Client: What surface of the target does this binder cover?

Consultant: A patch of helices and adjoining loops on a YpoC-like domain-containing protein from Bacillaceae, where aromatic side chains lie among charged ones, several of them arginines. The 70-residue minibinder meets it with helices 1 and 3.

Client: Here is the target sequence: MAKRSEEISRLLEEWENIKNHLNQLFQERDTKNASKWMEKGIGLFEQFLLWTNEGALTPNDSIPNHQLTYKPVNIDERLAFIKARPALYHSYRQLSELMVEQEKLFAKKNIVKKNV

And here is the starting binder: PSLDEQLVAFLKKAYEIVFAMKRGERPSEADDFFRSLMEFLGRIDPKTVPIKLLAADLRKVYREYMRLKQ

What are your answers based on?

Consultant: Every structure and binding outcome here is computed, and none has been measured. Each step is made from the best design so far and compared with it.

Client: What's the predicted effect of D4E with Y15K on binding?

Consultant: Negative, and strongly so. In binder helix 1, Asp4 forms a salt bridge with target Arg85, while Tyr15 rests against target Tyr89 and hydrogen-bonds to target Arg93. The variant cannot be placed reliably, so its contacts are unknown. Lysine would remove a ring and bring positive charge near an arginine, but this step cannot separate the two changes.

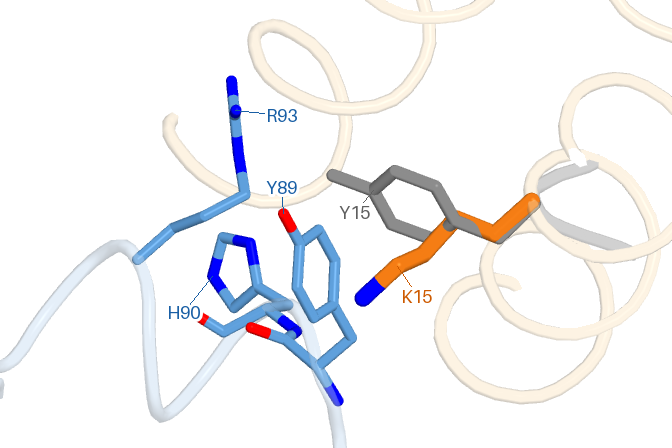
Y15K overlaid on the earlier pose, with the old side chain gray, the new one orange, and target Tyr89, His90 and Arg93 blue. In every panel, a dashed line is a polar contact in that particular model; only those that persist from model to model count as bonds in the text.

Client: Quick question: is L53S predicted to make the binder bind better?

Consultant: No, it is predicted to bind far worse. Leu53, in binder helix 3, lies against target Arg78 and Gln94. With serine, no dependable bound arrangement emerges. A short polar side chain probably cannot cover the carbon stretches of those target residues as leucine does.

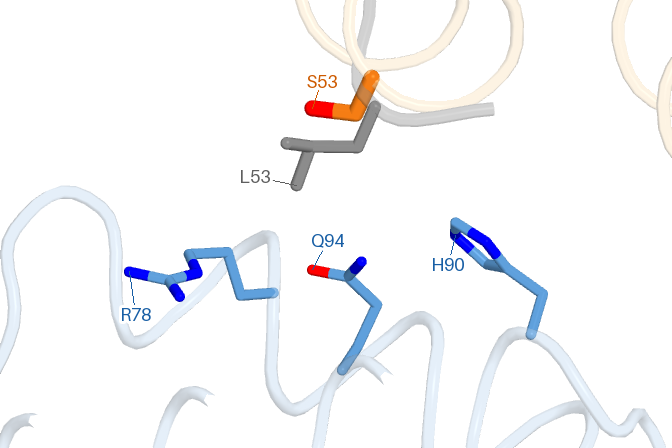
L53S overlaid on the earlier pose, beside target Arg78, His90 and Gln94.

Client: Does L53A leave predicted binding unchanged?

Consultant: No, it goes down sharply, so the starting design stays. Again the binder has no trustworthy placement. Alanine is nonpolar yet fails too, which suggests that the trouble is lost bulk against target Arg78 and Gln94, more than serine's polarity.

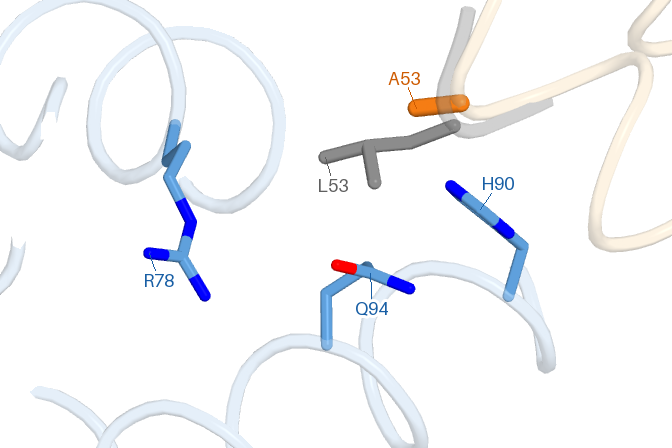
L53A superimposed on the earlier pose, with target Arg78, His90 and Gln94.

Client: Would you classify binding with D4E alone as increased, decreased or unchanged?

Consultant: Increased, in the prediction, and D4E is carried forward. Binder Glu4 keeps the salt bridge to target Arg85 and also leans on that residue and target Phe81, although binder Pro50 loses touch with target Glu77. The extra methylene plausibly gives the same charge more reach. This also points to Y15K as the harmful part of the earlier pair.

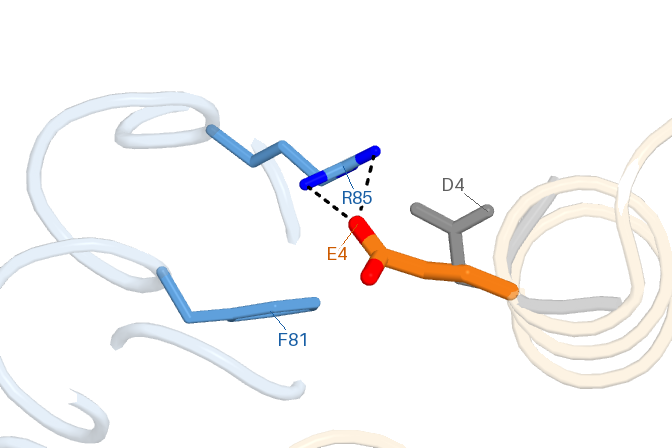
D4E beside target Phe81 and Arg85.

Client: With Glu4 in the binder, what's your best estimate: does L53A strengthen, weaken or preserve binding?

Consultant: Weakens it greatly, by this estimate. Without leucine against target Arg78 and Gln94, the complex again cannot be modelled with confidence. The gain on binder helix 1 does not appear to compensate for this loss on helix 3.

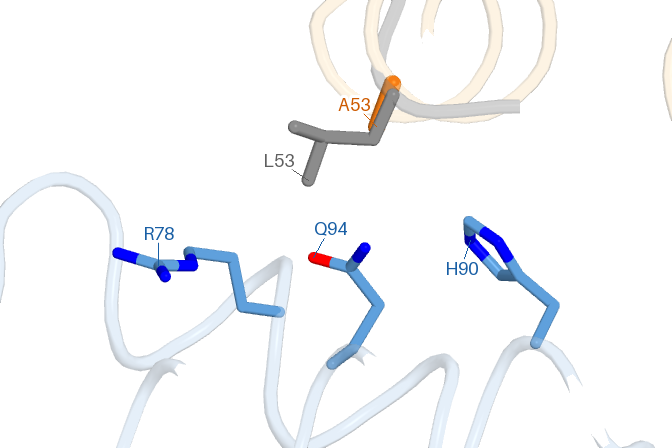
L53A laid onto the earlier design's pose, near target Arg78, His90 and Gln94.

Client: What is the expected effect of S36E with I51E?

Consultant: Positive, and both join the best design so far. Binder position 36 is in helix 2 and position 51 in helix 3, and neither touches the target steadily before or after, so contacts don't explain the gain. Added negative charge might suit this arginine-rich surface, but neither change can be credited individually.

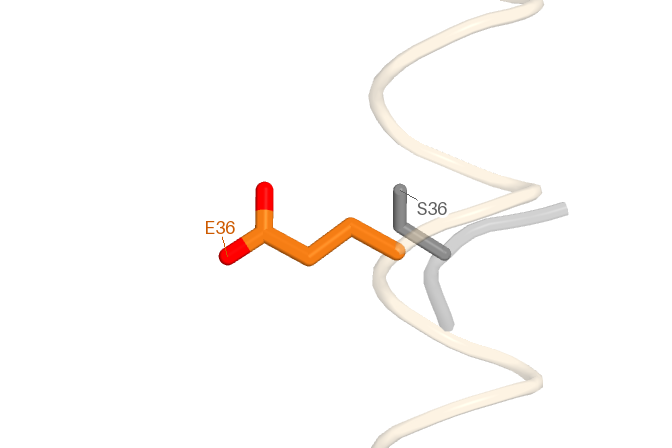
S36E, with no target residue near enough to be drawn.

Client: Does D57Q make the binder bind better?

Consultant: No, predicted binding is far worse. Asp57, in binder helix 3, sits against target His90, hydrogen-bonds to it and forms a salt bridge with target Arg93. Glutamine leaves the binder's placement uncertain. It is both neutral and longer, and either difference could upset that arrangement.

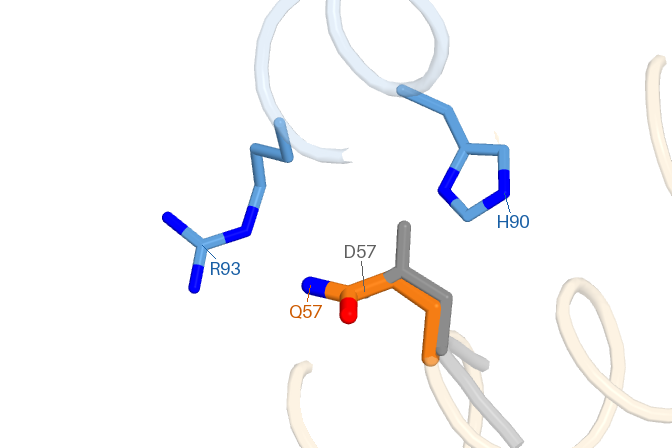
D57Q with target His90 and Arg93.

Client: Do R23Y and L54Y together leave binding unchanged?

Consultant: No, modelled binding drops steeply. Arg23, in binder helix 1, is near the like-charged target Arg29, while Leu54, in helix 3, nestles against target Phe81 and His90. The variant has no reliable docking position. Tyrosine may be too bulky beside those rings, though neither change is isolated here.

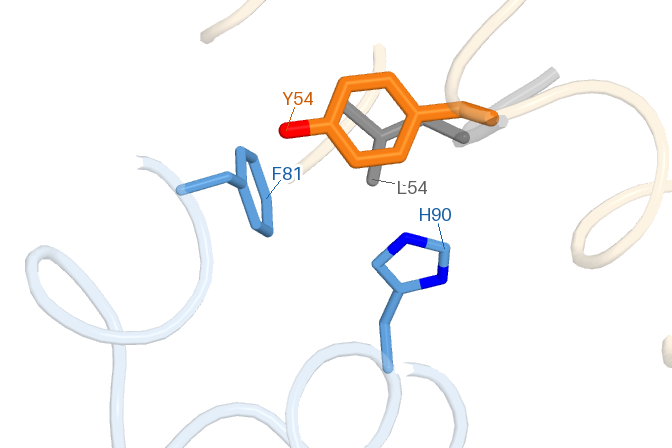
L54Y overlaid on the earlier pose, beside target Phe81 and His90.

Client: How would you classify binding after L11Y?

Consultant: Increased, as computed, and L11Y is kept. In binder helix 1, Leu11 touches only target His90, whereas Tyr11 spans target Leu88, Tyr89 and His90. Its neighbours adjust as well. Binder Tyr15 trades its hydrogen bond to target Arg93 for one to the backbone of target Phe26 and settles against that residue, while binder Phe19 reaches target Gln27. The gain may reflect a better fit along this helix.

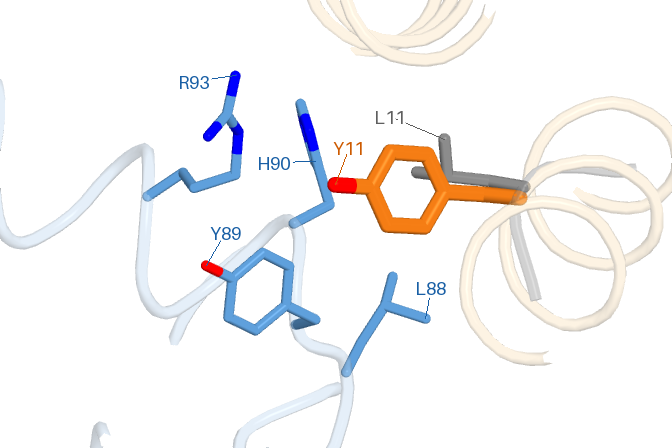
L11Y among target Leu88, Tyr89, His90 and Arg93.

Client: By your best estimate, does V49R strengthen, weaken or preserve binding?

Consultant: Weakens it severely, by this estimate. Val49, in binder helix 3, lies against target Asn74 and Glu77. Arginine might seem a good partner for that glutamate, but no convincing complex results. Its length may not fit, and its charge may be repelled by nearby target Arg78.

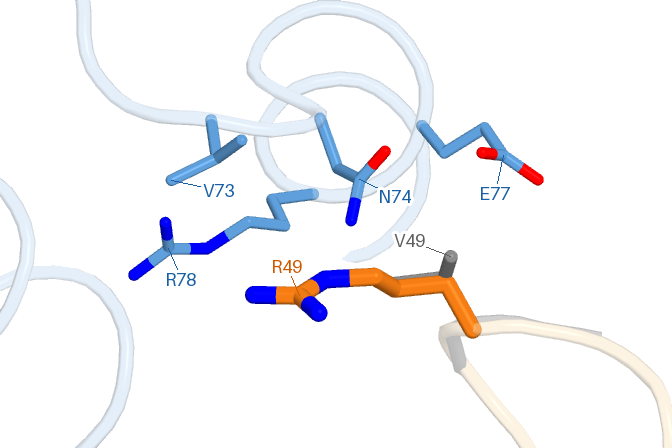
V49R superimposed on the earlier pose, with target Val73, Asn74, Glu77 and Arg78.

Client: What's the predicted effect of E16V?

Consultant: Neutral, so the binder keeps Glu16. This helix 1 residue forms a salt bridge with target Arg29. Valine simply rests against that arginine, and binder Tyr11 loses contact with target Leu88. The new packing may offset the losses, or the bridge may be worth little, as is common for charges exposed to water.

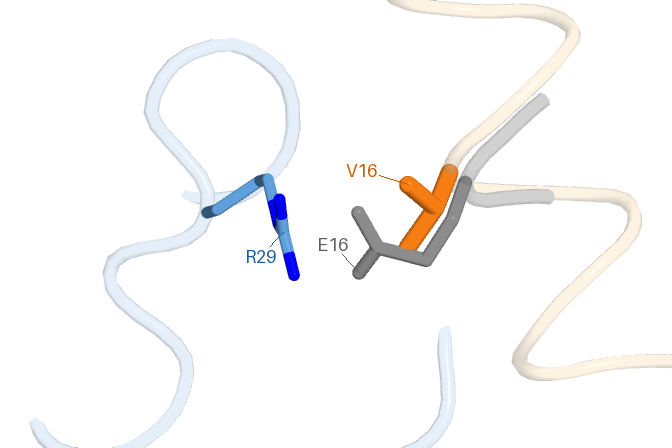
E16V next to target Arg29.

Client: Quick question: do R23A and D57T improve binding?

Consultant: No, the variant is expected to bind far worse. Binder Ala23 escapes the like charge of target Arg29 but makes no steady contact. Binder Thr57 loses aspartate's links to target His90 and Arg93, and only grazes the target's Leu57 as the binder shifts position. Helix 1 also loses contacts with target Leu88, Tyr89 and the Phe26 backbone. Given D57Q, losing aspartate is a likely cause, though the pair cannot prove it.

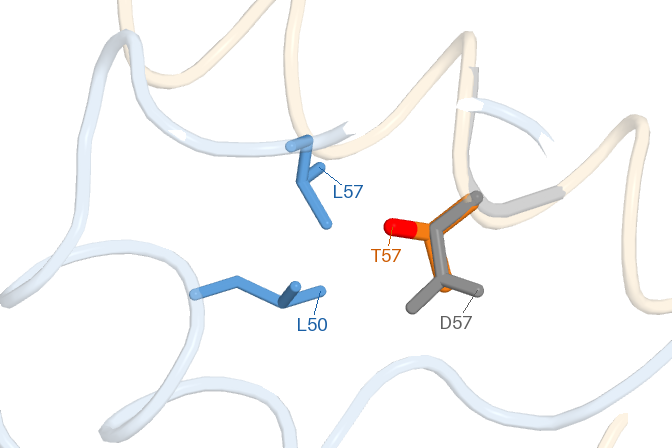
D57T with the old binder laid onto the new pose, showing target Leu50 and Leu57.

Client: Does D57N leave binding unchanged?

Consultant: No, predicted binding falls a long way. Binder Asn57 is close to aspartate in size and still touches and hydrogen-bonds to target His90, but the salt bridge and packing with target Arg93 disappear. Binder Tyr15, Phe19 and Leu53 also lose contact with target Phe26, Tyr89 and Arg78, respectively. Because the shape changes so little, this suggests that the negative charge itself matters.

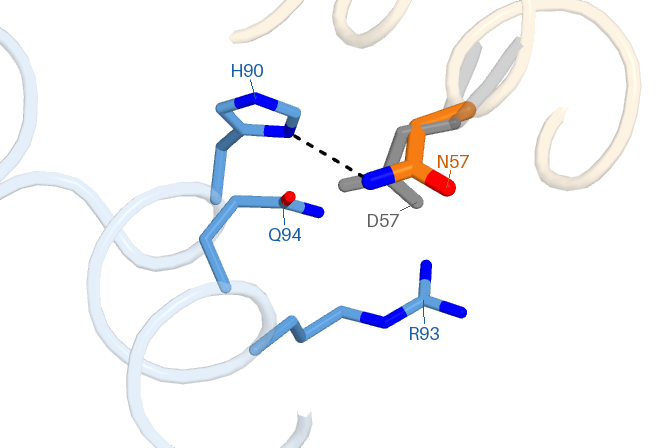
D57N with target His90, Arg93 and Gln94.

Client: Is binding increased, decreased or unchanged with E4V and V49K?

Consultant: Decreased, by a wide predicted margin. Binder Glu4 touches target Phe81 and pairs with target Arg85, while binder Val49 meets target Asn74 and Glu77. Where the variant would sit is unclear. Valine cannot form the salt bridge, and lysine resembles the arginine already tried at position 49, so either change could be responsible.

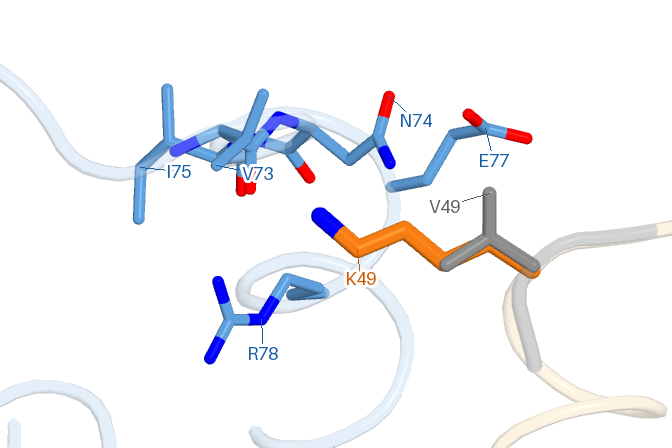
V49K overlaid on the earlier pose, with target Val73, Asn74, Ile75, Glu77 and Arg78.

Client: Could you estimate whether L53Y strengthens, weakens or preserves binding?

Consultant: Preserves it, by this estimate, so leucine stays. Binder Tyr53 keeps the contacts with target Arg78 and Gln94, and also touches and hydrogen-bonds to target Asn74. Elsewhere, binder Tyr11 gains a hydrogen bond to target Arg93 but leaves target Leu88, and binder Tyr15 loses its packing against target Phe26. Set beside serine and alanine, this suggests that position 53 needs bulk, with some freedom of shape.

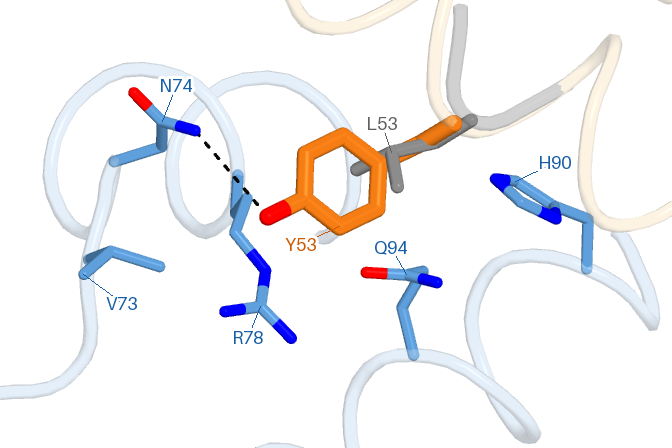
L53Y among target Val73, Asn74, Arg78, His90 and Gln94.

Client: What's the modelled effect of Y11I?

Consultant: Neutral, and tyrosine is retained. Binder Ile11 touches target Leu88 and His90 but not Tyr89. Binder Tyr15 returns from target Phe26 to target Arg93, and binder Phe19 loses target Gln27. So neither the ring nor the rearrangement seen with L11Y seems essential. Tyrosine and isoleucine both reach target Leu88, unlike leucine, but E16V and L53Y lose that contact without evident cost, so the explanation is incomplete.

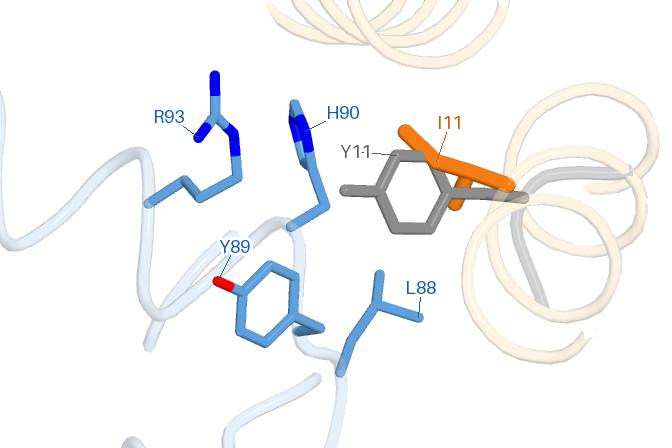
Y11I beside target Leu88, Tyr89, His90 and Arg93.

Client: Does P50S make the binder bind better?

Consultant: No, predicted binding stays about the same, and proline remains. Either residue at this position in binder helix 3 touches target Phe81, so that contact apparently doesn't require proline's ring. Binder Arg23 also ceases to lie close to target Arg29, with no net benefit.

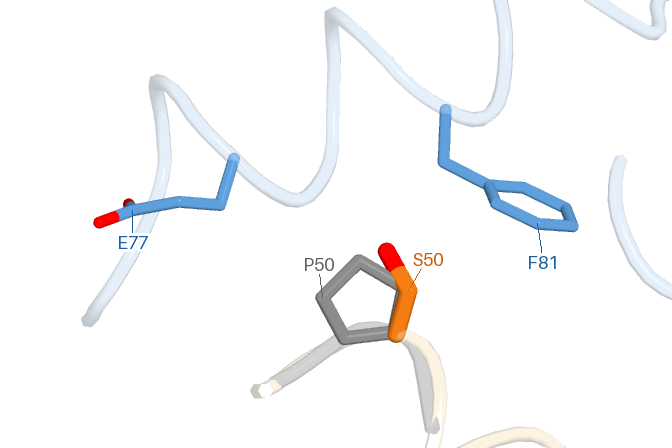
P50S with target Glu77 and Phe81.

Client: Which design is best overall?

Consultant: The one carrying D4E, L11Y, S36E and I51E. It has a confidently modelled interface and is predicted to bind far better than the start.

Its sequence is: PSLEEQLVAFYKKAYEIVFAMKRGERPSEADDFFRELMEFLGRIDPKTVPEKLLAADLRKVYREYMRLKQ

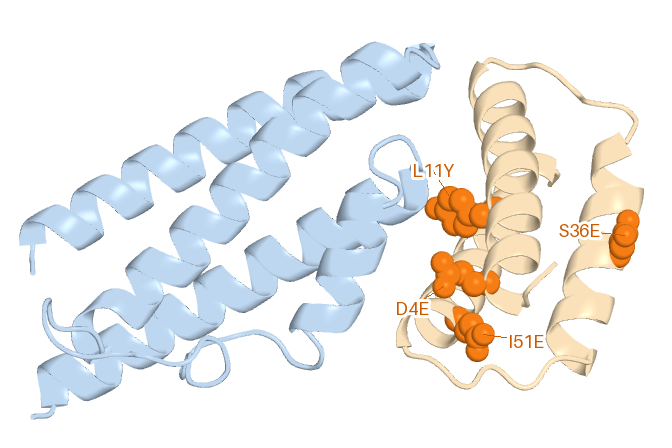
The whole final complex, with the target pale blue, the binder pale orange and side chains that differ from the start as orange spheres.

Client: What does this target want from a binder?

Consultant: On binder helix 3, the predictions favor aspartate at 57, facing target His90 and Arg93, and a large side chain, leucine or tyrosine, at 53 against target Arg78 and Gln94. They also favor keeping the compact Val49 and, less certainly, Leu54.

On binder helix 1, they favor glutamate at 4, reaching target Phe81 and Arg85, tyrosine or isoleucine at 11 beside target Leu88 and His90, and tyrosine at 15 against target Tyr89. Binder Val8, Lys12 and Phe19 complete that face but are untested. Glutamates at binder positions 36 and 51 are favored as a pair, while 16 tolerates valine and 50 tolerates serine.

In the binder, the predictions argue against neutralizing Asp57, shrinking Leu53, or placing long, positively charged side chains at 15 or 49, close to the target's arginines.